Designing an antibody Fv against a DUF6572 protein

A largely helical surface that mixes exposed hydrophobic side chains with amides and charges poses a chemical problem: a binder must cover the greasy parts without stranding polar groups away from water. Our target, a DUF6572 domain-containing protein from Motilimonas, offers such a site. All structures and effects on binding here are computed, not measured in an experiment.

Target sequence: MSIEQIDQIDLISIDQANETLVLTILDTLPWDDEDVHLFALQCKINKYLDFIKTGEVYQAEPEAQGMRMAIELICKYRPHQAATEFLAKVETMLYDDTRVKFNYGPNLSTGYLDADS

Starting Fv: VH: EVQLQESGPSLVKPSQTLSLTCSVTGDSVTSRMWSWIRKFPGNKLEYMGYILVNGATNYHPSLKSRISITRDTSKNQHYLQLSSVTTEDTATYYCANIFGRYWGEGTLVTVSA VL: DIVLTQSPATLSVTPGDSVSLSCRASQSVGVSLHWYQQKSHESPRLLIKYLSQSVSGIPSRFSGSGSGTDFTLSINSVETEDFGMYFCQQSYKDDLTFGGGTKLEIK

Predicted starting complex, target first:
């Protein structure tokens, strides 16, 4: 499950108050210096964008017609500096290019967890 | 440290299947995403395809009908098979991880009658 | 199928010059644009990932920039070891593709 399943949408929800469809990425991987995590994440984000652009999102959630679109990344572990730089570029690029809002952070109930040594 | 080494034939006849092996040392073959890339005469590169950590594969559309990338965890190797080769498949073949932080030395494969 | 067009095809320079190599994508590739170098008789190596992120072991004279469909690799003060081929590569779509390459050669 999680980010390594780069061809799947993890969660779909509607924020009725803001008329926004929210597509959630669940990221359970620890952050390391290896490119595996960032590649999986960029592929997952791209899959989510294609899901919106092709209209598959409206087949999965017909109520989404006319709504704003957002992608939320829920990270189990706190992103390191290189990851936060990547995520900041993703946020800016997605909004500028597609008007899709991008946010990331921990599960609000638990916060970020520590990777065990 | 991670090291990659290609092995296989240097000469293959048209219509045959090209089979190459990439031997991985210094890391587990299941811990990374692995790719095959080839360089044609004329210095053009083609990203042939890759295998993900979960075993799923993605291939260049022009190759989808005749390419296979697989791995063997017990031997710590990953493989390229390219069927129905023609002289246009003559190239230097490289194995690498997904972004090419680690590369093999490359192996020239000539397809000739 | 995303086409990456690199220009110029060949760039002749004197060591010490600063240069810029262009890569243009047929459609937006988001942040998923990378740069590689290949010298004669060597395997390719990654120079820049995700537009502008540095790669360990790559000299700081290499930098990347761009957005949308227009991307640039900059080399500040070319050294004799920098001559060779340079490729951009996108990972936005599942079928990863390279540009046609730019040859950097001594004048």
């Amino acid at each position: 499950m999680s980010i390594e399943q780069i061809d799947q949408i993890d969660l779909i929800s509607i924020d009725q108050a803001n008329e926004t469809l929210v597509l959630t990425i669940l990221d359970t991987l620890p952050w390391d210096d290896e490119d595996v995590h960032l590649f999986a994440l960029q592929c997952k984000i791209n899959k989510y964008l294609d899901f919106i652009k092709t209209g598959e999102v409206y087949q999965a959630e017909p109520e989404a017609q006319g709504m704003r679109m957002a992608i939320e990344l829920i990270c189990k572990y706190r992103p390191h500096q290189a990851a936060t730089e990547f995520l900041a570029k993703v946020e800016t690029m997605l909004y500028d290019d597609t008007r899709v809002k991008f946010n990331y952070g921990p599960n609000l109930s638990t916060g970020y967890l520590d990777a065990d040594s | 440290e991670v090291q990659l080494q290609e092995s296989g034939p240097s000469l293959v006849k048209p219509s045959q299947t090209l089979s190459l092996t990439c031997s991985v040392t210094g890391d587990s073959v299941t811990s990374r995403m692995w790719s095959w890339i080839r360089k044609f005469p004329g210095n053009k590169l083609e990203y042939m395809g890759y295998i993900l950590v979960n075993g799923a594969t993605n291939y260049h559309p022009s190759l989808k009908s005749r390419i296979s990338i697989t791995r063997d965890t017990s031997k710590n190797q990953h493989y390229l098979q390219l069927s129905s080769v023609t002289t246009e498949d003559t190239a230097t073949y490289y194995c690498a991880n997904i972004f090419g932080r680690y590369w093999g030395e490359g192996t020239l494969v000539t397809v000739s009658a | 199928d995303i086409v990456l067009t690199q220009s110029p095809a060949t760039l002749s320079v004197t060591p010490g010059d600063s240069v810029s190599l262009s890569c243009r994508a047929s459609q937006s590739v988001g942040v998923s644009l990378h740069w590689y170098q290949q010298k004669s008789h060597e395997s390719p190596r990654l120079l820049i990932k995700y537009l502008s992120q540095s790669v360990s072991g790559i000299p700081s004279r290499f930098s990347g920039s761009g957005s949308g469909t227009d991307f640039t690799l900059s080399i500040n003060s070319v050294e004799t070891e920098d001559f060779g081929m340079y490729f951009c590569q996108q990972s936005y779509k599942d079928d990863l593709t390279f540009g046609g390459g730019t040859k950097l050669e001594i004048k």

Numbering is sequential along each chain, rather than by an antibody convention. Each round edits the parent sequence, meaning the best design so far, and is compared with it.

Round 1. The edit is heavy Phe99 to Leu, in CDR-H3, where the ring rests against target Asp35 and Phe39. Predicted binding improves, and the edit is carried forward. Leucine keeps the same partners, while light Ser32 and Tyr92 gain hydrogen bonds to target Asn46 and Asp50, respectively. The smaller side chain may let the Fv settle more comfortably.

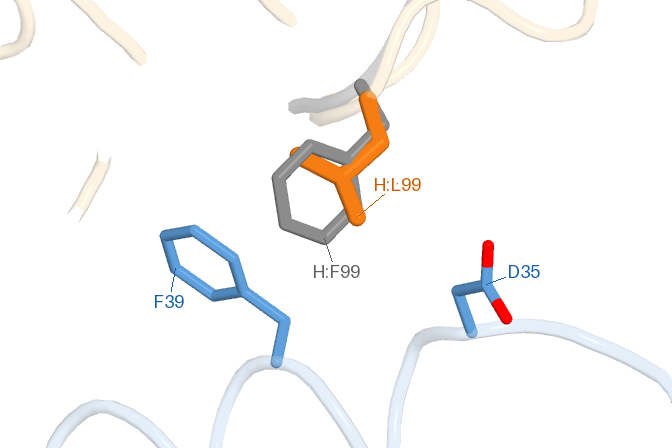
Heavy Phe99 to Leu beside target Asp35 and Phe39, with the old side chain gray, the new one orange and target residues blue. Each close-up shows one of several predicted models, with close polar atoms joined by dashes; the text counts only contacts that most of the models share.

Round 2. Light Gly30, which only grazes target Met93 from CDR-L1, changes to Tyr. This variant is a better predicted binder and becomes the parent sequence. The tyrosine packs against target Leu49, Met93, Leu94 and Asp97 and hydrogen-bonds to Lys53 and Asp97. A ring tipped with a hydroxyl seems well matched to a hydrophobic patch with a charged rim.

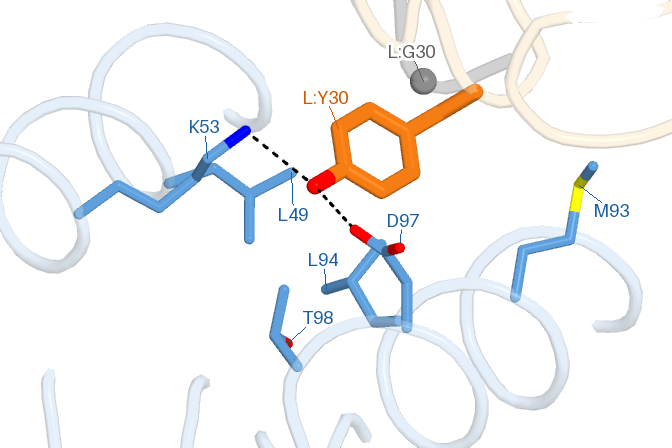
Light Gly30 to Tyr near target Leu49, Lys53, Met93, Leu94 and Asp97.

Round 3. Heavy Ile98 changes to Leu, light Tyr30 to Ile and light Ser91 to Asp. The isoleucine touches target Phe39, the tyrosine covers the patch just described, and the serine hydrogen-bonds to target Gln42. The computed outcome is a loss. Heavy Leu98 and light Asp91 keep those partners, but light Ile30 gives up the hydrogen bonds and target Leu94. That is a plausible cause, although the edits are not separated.

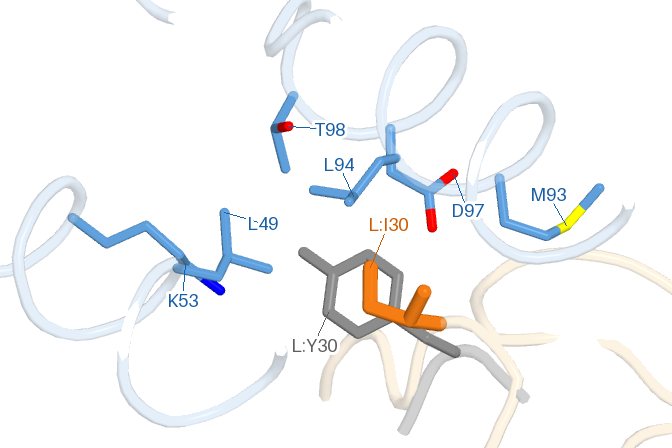
Light Tyr30 to Ile near target Leu49, Lys53, Met93, Leu94 and Asp97.

Round 4. Heavy Ile98, against target Phe39, changes to Ser, and light Tyr92, which packs on target Asn46 and hydrogen-bonds to it and Asp50, changes to Gly. Together they push predicted binding upward, and both are kept. Heavy Ser98 still meets Phe39, light Gly92 hardly reaches Asn46, and heavy Arg101 and Tyr102 now pack against target Glu34. Shedding bulk may help the loops fit, but neither edit can take sole credit.

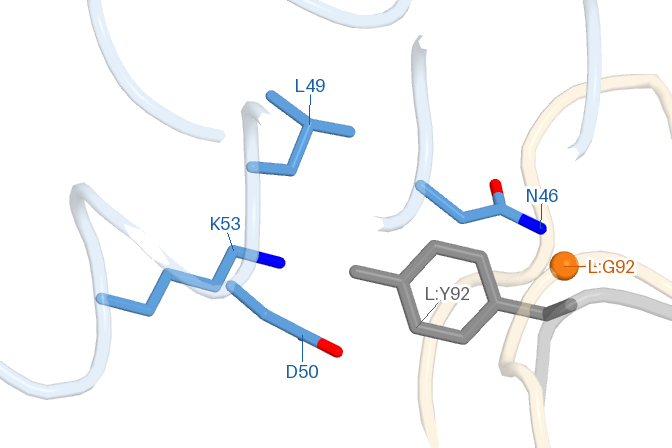
Light Tyr92 to Gly near target Asn46, Leu49, Asp50 and Lys53.

Round 5. Heavy Arg32, in CDR-H1, forms a salt bridge with target Glu34 and touches Val36. When it changes to Gln, predicted binding stays about level, so the parent sequence stands. Glutamine hydrogen-bonds to Glu34, suggesting that a neutral donor can substitute for the positive charge.

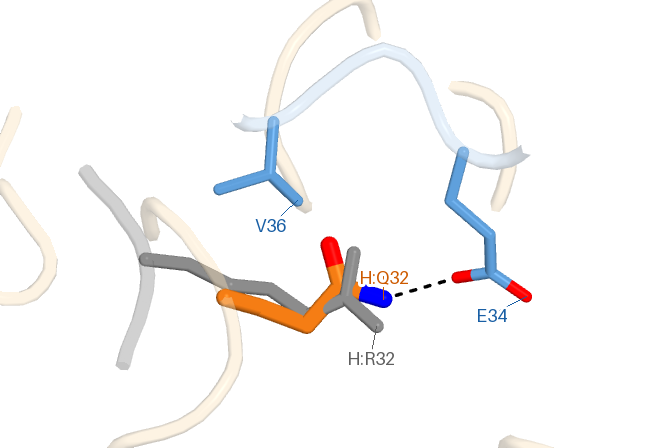
Heavy Arg32 to Gln beside target Glu34 and Val36.

Round 6. The edits are heavy Val53 to Gly, light Leu51 to Pro and light Gln53 to Glu. The valine has no steady partner, the leucine touches target Lys89, and the glutamine packs on target Ala82 and hydrogen-bonds to its backbone. The variant is predicted to bind far worse than the parent sequence. The Fv shifts: neither heavy Gly53 nor light Pro51 holds a contact, and light Glu53 lies against target Phe86. Proline may distort CDR-L2, and glutamate lacks the amide's donor group, so either could contribute.

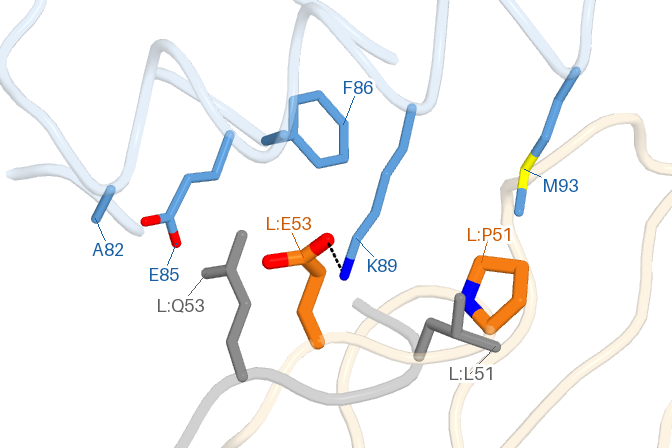
Light Gln53 to Glu and Leu51 to Pro near target Ala82, Phe86 and Lys89.

Round 7. Heavy Arg32, paired with target Glu34, changes to Glu. Light Ser28 changes to Asn and light Leu96 to Ile; these just brush target Asp97 and Phe39, respectively. The modelled result is weaker binding. Light Asn28 remains marginal and Ile96 packs on Phe39, while heavy Glu32 retains only target Val36. Replacing the partner of Glu34 with a like charge is the likeliest cost, though it is not tested alone.

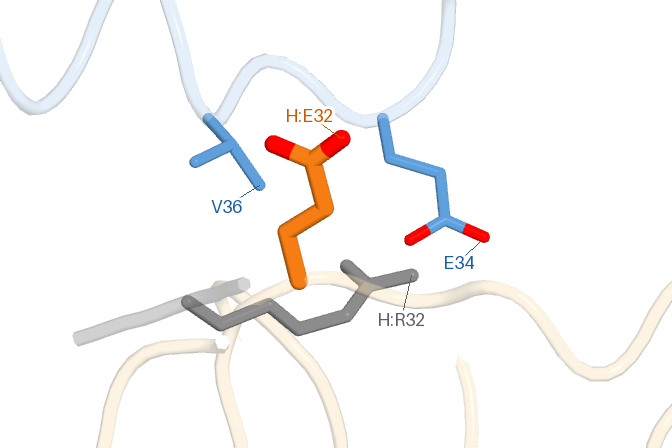
Heavy Arg32 to Glu beside target Glu34 and Val36.

Round 8. Heavy Leu99, lying against target Asp35 and Phe39, returns to Phe. This drives predicted binding sharply downward. The ring meets the same residues, but heavy Ser98 loses target Phe39, heavy Arg32 loses Val36 and heavy Leu52 loses Ile6. As round 1 suggests, the ring probably keeps its neighbours from seating well.

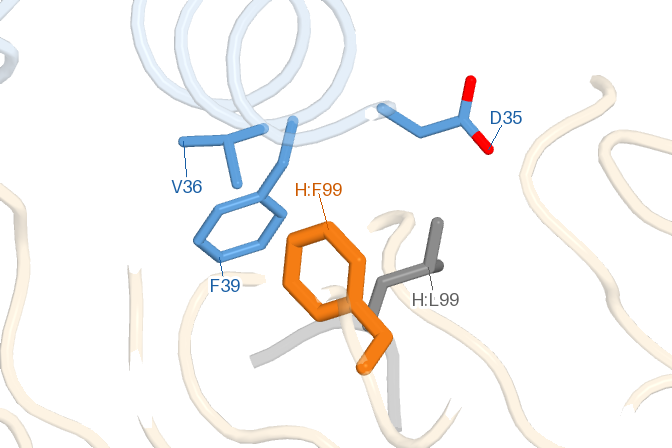
Heavy Leu99 to Phe near target Asp35, Val36 and Phe39.

Round 9. Light Tyr30 changes to Ala, light Gln53 to Glu and light Lys93 to Leu. The original residues engage the target's Leu49 patch, Ala82 and, through a salt bridge, Asp50. Predicted binding gets much worse. The Fv shifts, light Ala30 and Leu93 barely reach the target, and light Glu53 ends up near the like charge of target Glu34. Emptying the hydrophobic patch is probably costly, but several anchors disappear together.

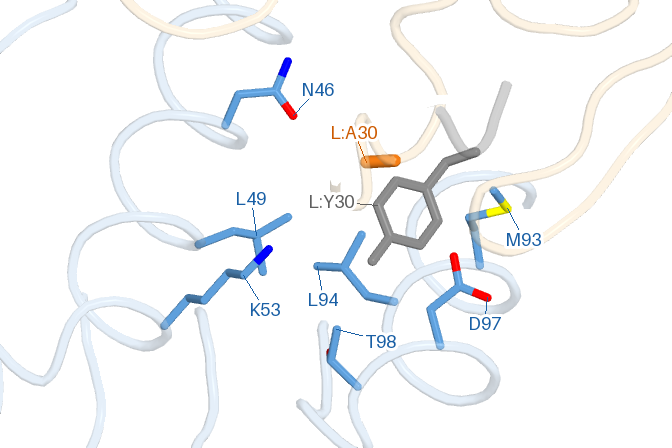
Light Tyr30 to Ala near target Asn46, Leu49, Met93, Leu94 and Asp97.

Round 10. The edit is heavy Leu99 to Gly, at the contact with target Asp35 and Phe39. The variant is expected to bind about as well as the parent sequence, which is retained. Glycine only skims Phe39, so leucine's advantage over phenylalanine seems to come more from avoiding bulk than from its own packing.

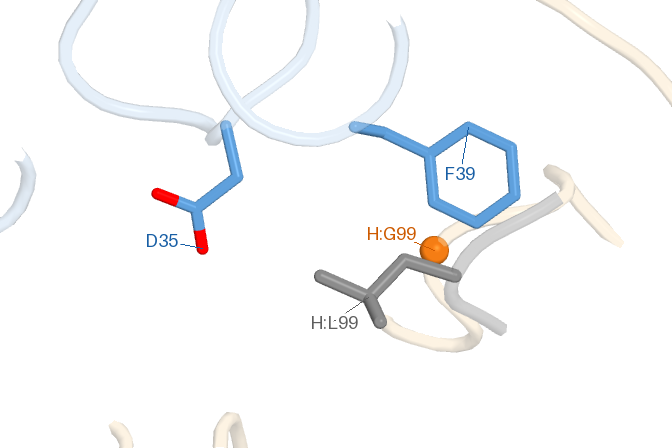
Heavy Leu99 to Gly beside target Asp35 and Phe39.

Round 11. Heavy Leu99, again starting against target Asp35 and Phe39, changes to Tyr. The outcome is a loss in predicted binding. Tyrosine keeps the packing and adds a hydrogen bond to Asp35, but heavy Arg32 and Tyr102 lose their polar links to target Glu34. Once more, an aromatic ring here appears to disturb the surrounding fit.

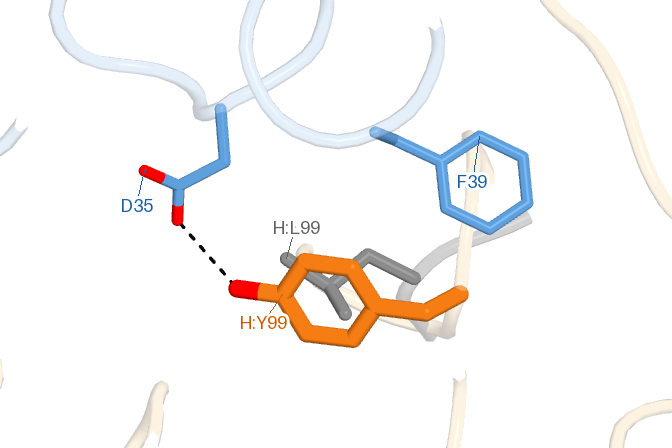
Heavy Leu99 to Tyr beside target Asp35 and Phe39.

Round 12. Light Val31, nestled against target Phe86, Lys89 and Met93, changes to Ile. The edit moves computed binding downward. Isoleucine keeps the same partners, and light Tyr30 loses its hydrogen bond to target Lys53. That bond also vanishes harmlessly in round 5, so the contacts do not explain the result; the extra carbon may simply crowd a snug spot.

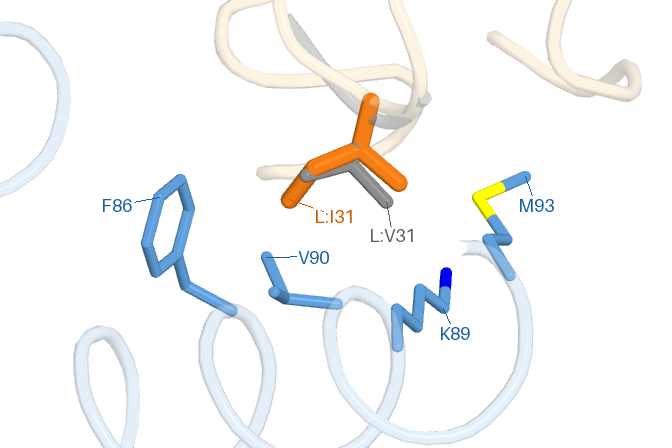
Light Val31 to Ile near target Phe86, Lys89, Val90 and Met93.

Round 13. Light Tyr30 changes to Phe, removing the hydroxyl that bonds to target Lys53 and Asp97. Predicted binding falls steeply. The ring still packs against target Leu49, Met93, Leu94 and Asp97, but its hydrogen bonds are gone, as is the one from light Tyr50 to target Gln42. This single edit suggests that covering the patch is not enough without a polar tip.

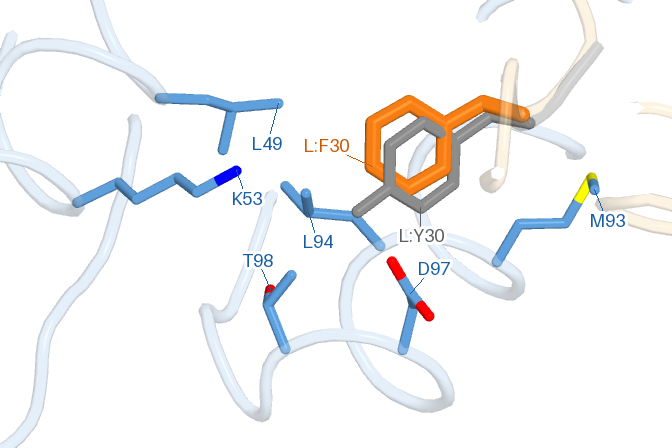
Light Tyr30 to Phe near target Leu49, Lys53, Met93, Leu94 and Asp97.

Round 14. Heavy Leu52, touching target Ile6, changes to Phe; heavy Asn54, just within reach of target Glu4 and Gln5, changes to Asp; and light Tyr30, on its patch, changes to Phe. The variant is a far poorer predicted binder. Heavy Phe52 spreads over target Glu4, Ile6, Val36 and Ala40, heavy Asp54 stays peripheral, and light Phe30 meets target Val90, Met93 and Leu94 without hydrogen bonding. The missing hydroxyl could account for the loss, leaving the heavy edits' own effects unknown.

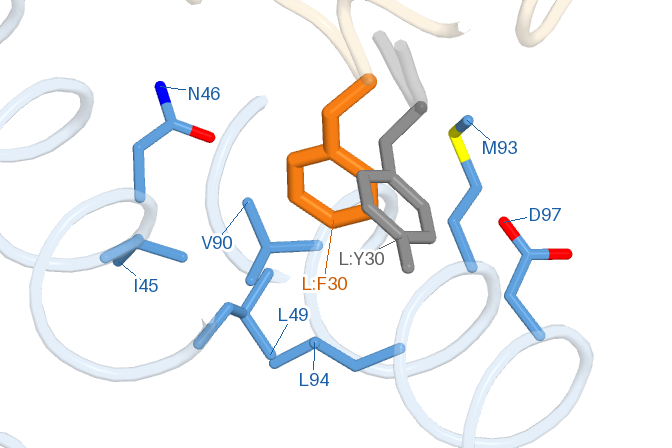
Light Tyr30 to Phe near target Leu49, Val90, Met93, Leu94 and Asp97.

Round 15. Light Ser28, in faint contact with target Asp97, changes to Ala. The computed outcome is essentially no change, and the edit is not kept. Alanine is equally peripheral, so the serine hydroxyl seems to contribute little in this parent sequence.

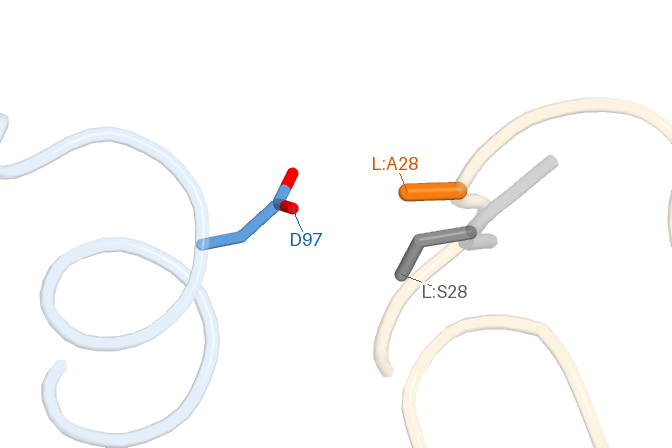
Light Ser28 to Ala beside target Asp97.

Round 16. Heavy Arg32, on target Glu34 and Val36, changes to Phe, and light Asp94, close to the like charge of target Asp50, changes to Gly. The pair lowers predicted binding. Heavy Phe32 packs on both of arginine's partners but offers no polar bond, while light Gly94 has no steady contact. Leaving Glu34 against a ring may outweigh any relief from repulsion, though glycine could also loosen CDR-L3.

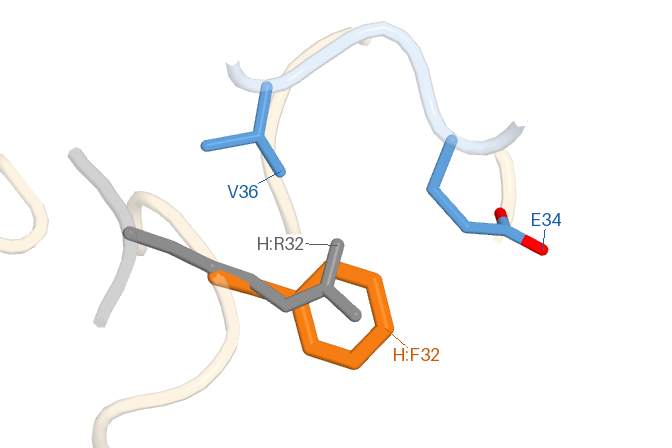
Heavy Arg32 to Phe beside target Glu34 and Val36.

Round 17. Heavy Tyr102, which packs on and hydrogen-bonds to target Glu34, changes to Phe. Light Tyr50, which covers target Leu38, Gln42 and Phe86 and hydrogen-bonds to Gln42, changes to Leu. Modelled binding becomes much weaker. Light Leu50 keeps the packing alone, heavy Phe102 merely grazes target Asp35, and heavy Arg32 and Arg101 leave Glu34. The lost hydroxyls may matter, but we cannot apportion the damage.

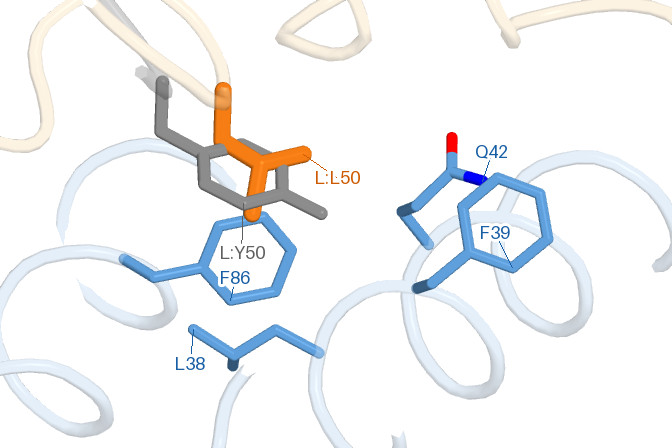
Light Tyr50 to Leu near target Leu38, Phe39, Gln42 and Phe86.

Round 18. Light Ser32 changes to Ala, light Leu51 to Ile and light Lys93 to Ser. Beforehand, the serine packs on and hydrogen-bonds to target Gln42, the leucine touches target Lys89, and the lysine pairs with target Asp50. The variant is a better predicted binder, and all three edits are adopted. Light Ala32 still packs on Gln42, Ile51 meets target Met93, and Ser93 only brushes target Asn46. Light Tyr30 trades its bonds with target Lys53 and Asp97 for bonds to the side chain and backbone of Gln42. Removing the serine hydroxyl may open that spot to tyrosine, although no edit is isolated.

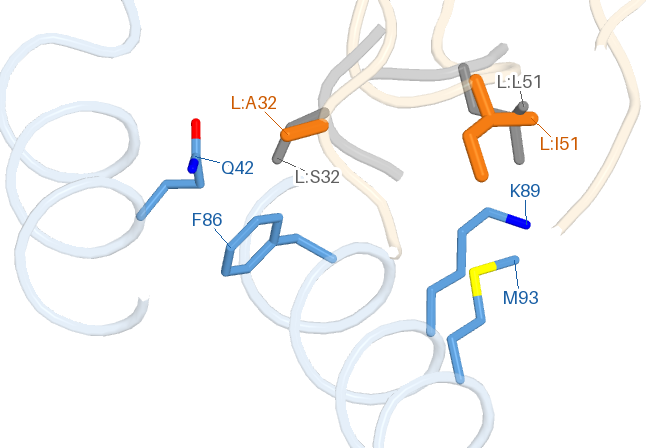
Light Leu51 to Ile and Ser32 to Ala near target Gln42, Phe86, Lys89 and Met93.

The round 18 design is the best overall, with a confidently modelled interface and far better predicted binding than the start. It carries heavy Ser98 and Leu99 with light Tyr30, Ala32, Ile51, Gly92 and Ser93.

Final Fv: VH: EVQLQESGPSLVKPSQTLSLTCSVTGDSVTSRMWSWIRKFPGNKLEYMGYILVNGATNYHPSLKSRISITRDTSKNQHYLQLSSVTTEDTATYYCANSLGRYWGEGTLVTVSA VL: DIVLTQSPATLSVTPGDSVSLSCRASQSVYVALHWYQQKSHESPRLLIKYISQSVSGIPSRFSGSGSGTDFTLSINSVETEDFGMYFCQQSGSDDLTFGGGTKLEIK

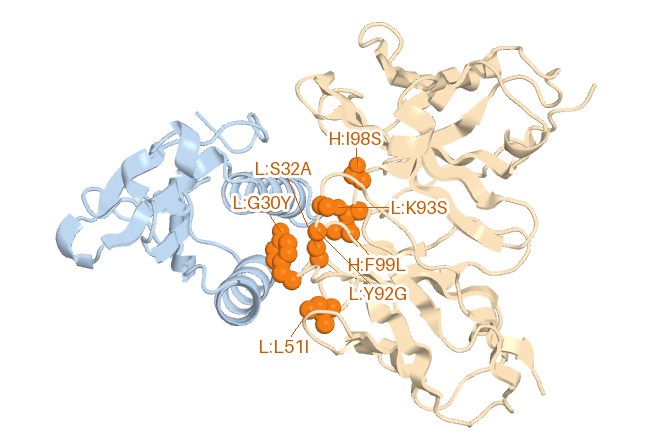
The final complex, with the target pale blue, the binder pale orange and side chains that differ from the start as orange spheres.

What, then, does this target want? The predictions most clearly favor tyrosine at light 30, its ring finally covering target Ile45, Leu49, Val90 and Leu94. Its polar partners can vary, but every replacement lacking the hydroxyl fares worse. Next door, light 31 favors valine over isoleucine against target Phe86 and Lys89. Light Tyr50 on target Leu38, Gln42 and Phe86, and light Gln53 on the target Ala82 backbone, look worth preserving, although they are only replaced alongside other edits.

On the heavy side, the predictions favor hydrogen-bond donors around target Glu34: arginine or glutamine at heavy 32, supported by heavy Arg101 and Tyr102. Beside target Phe39, heavy 99 does best with a nonaromatic residue such as leucine or glycine. The clearest things to avoid are a ring at heavy 99, extra bulk at light 31 and loss of the light 30 hydroxyl. More tentatively, avoid acids at heavy 32 and light 53, and proline at light 51.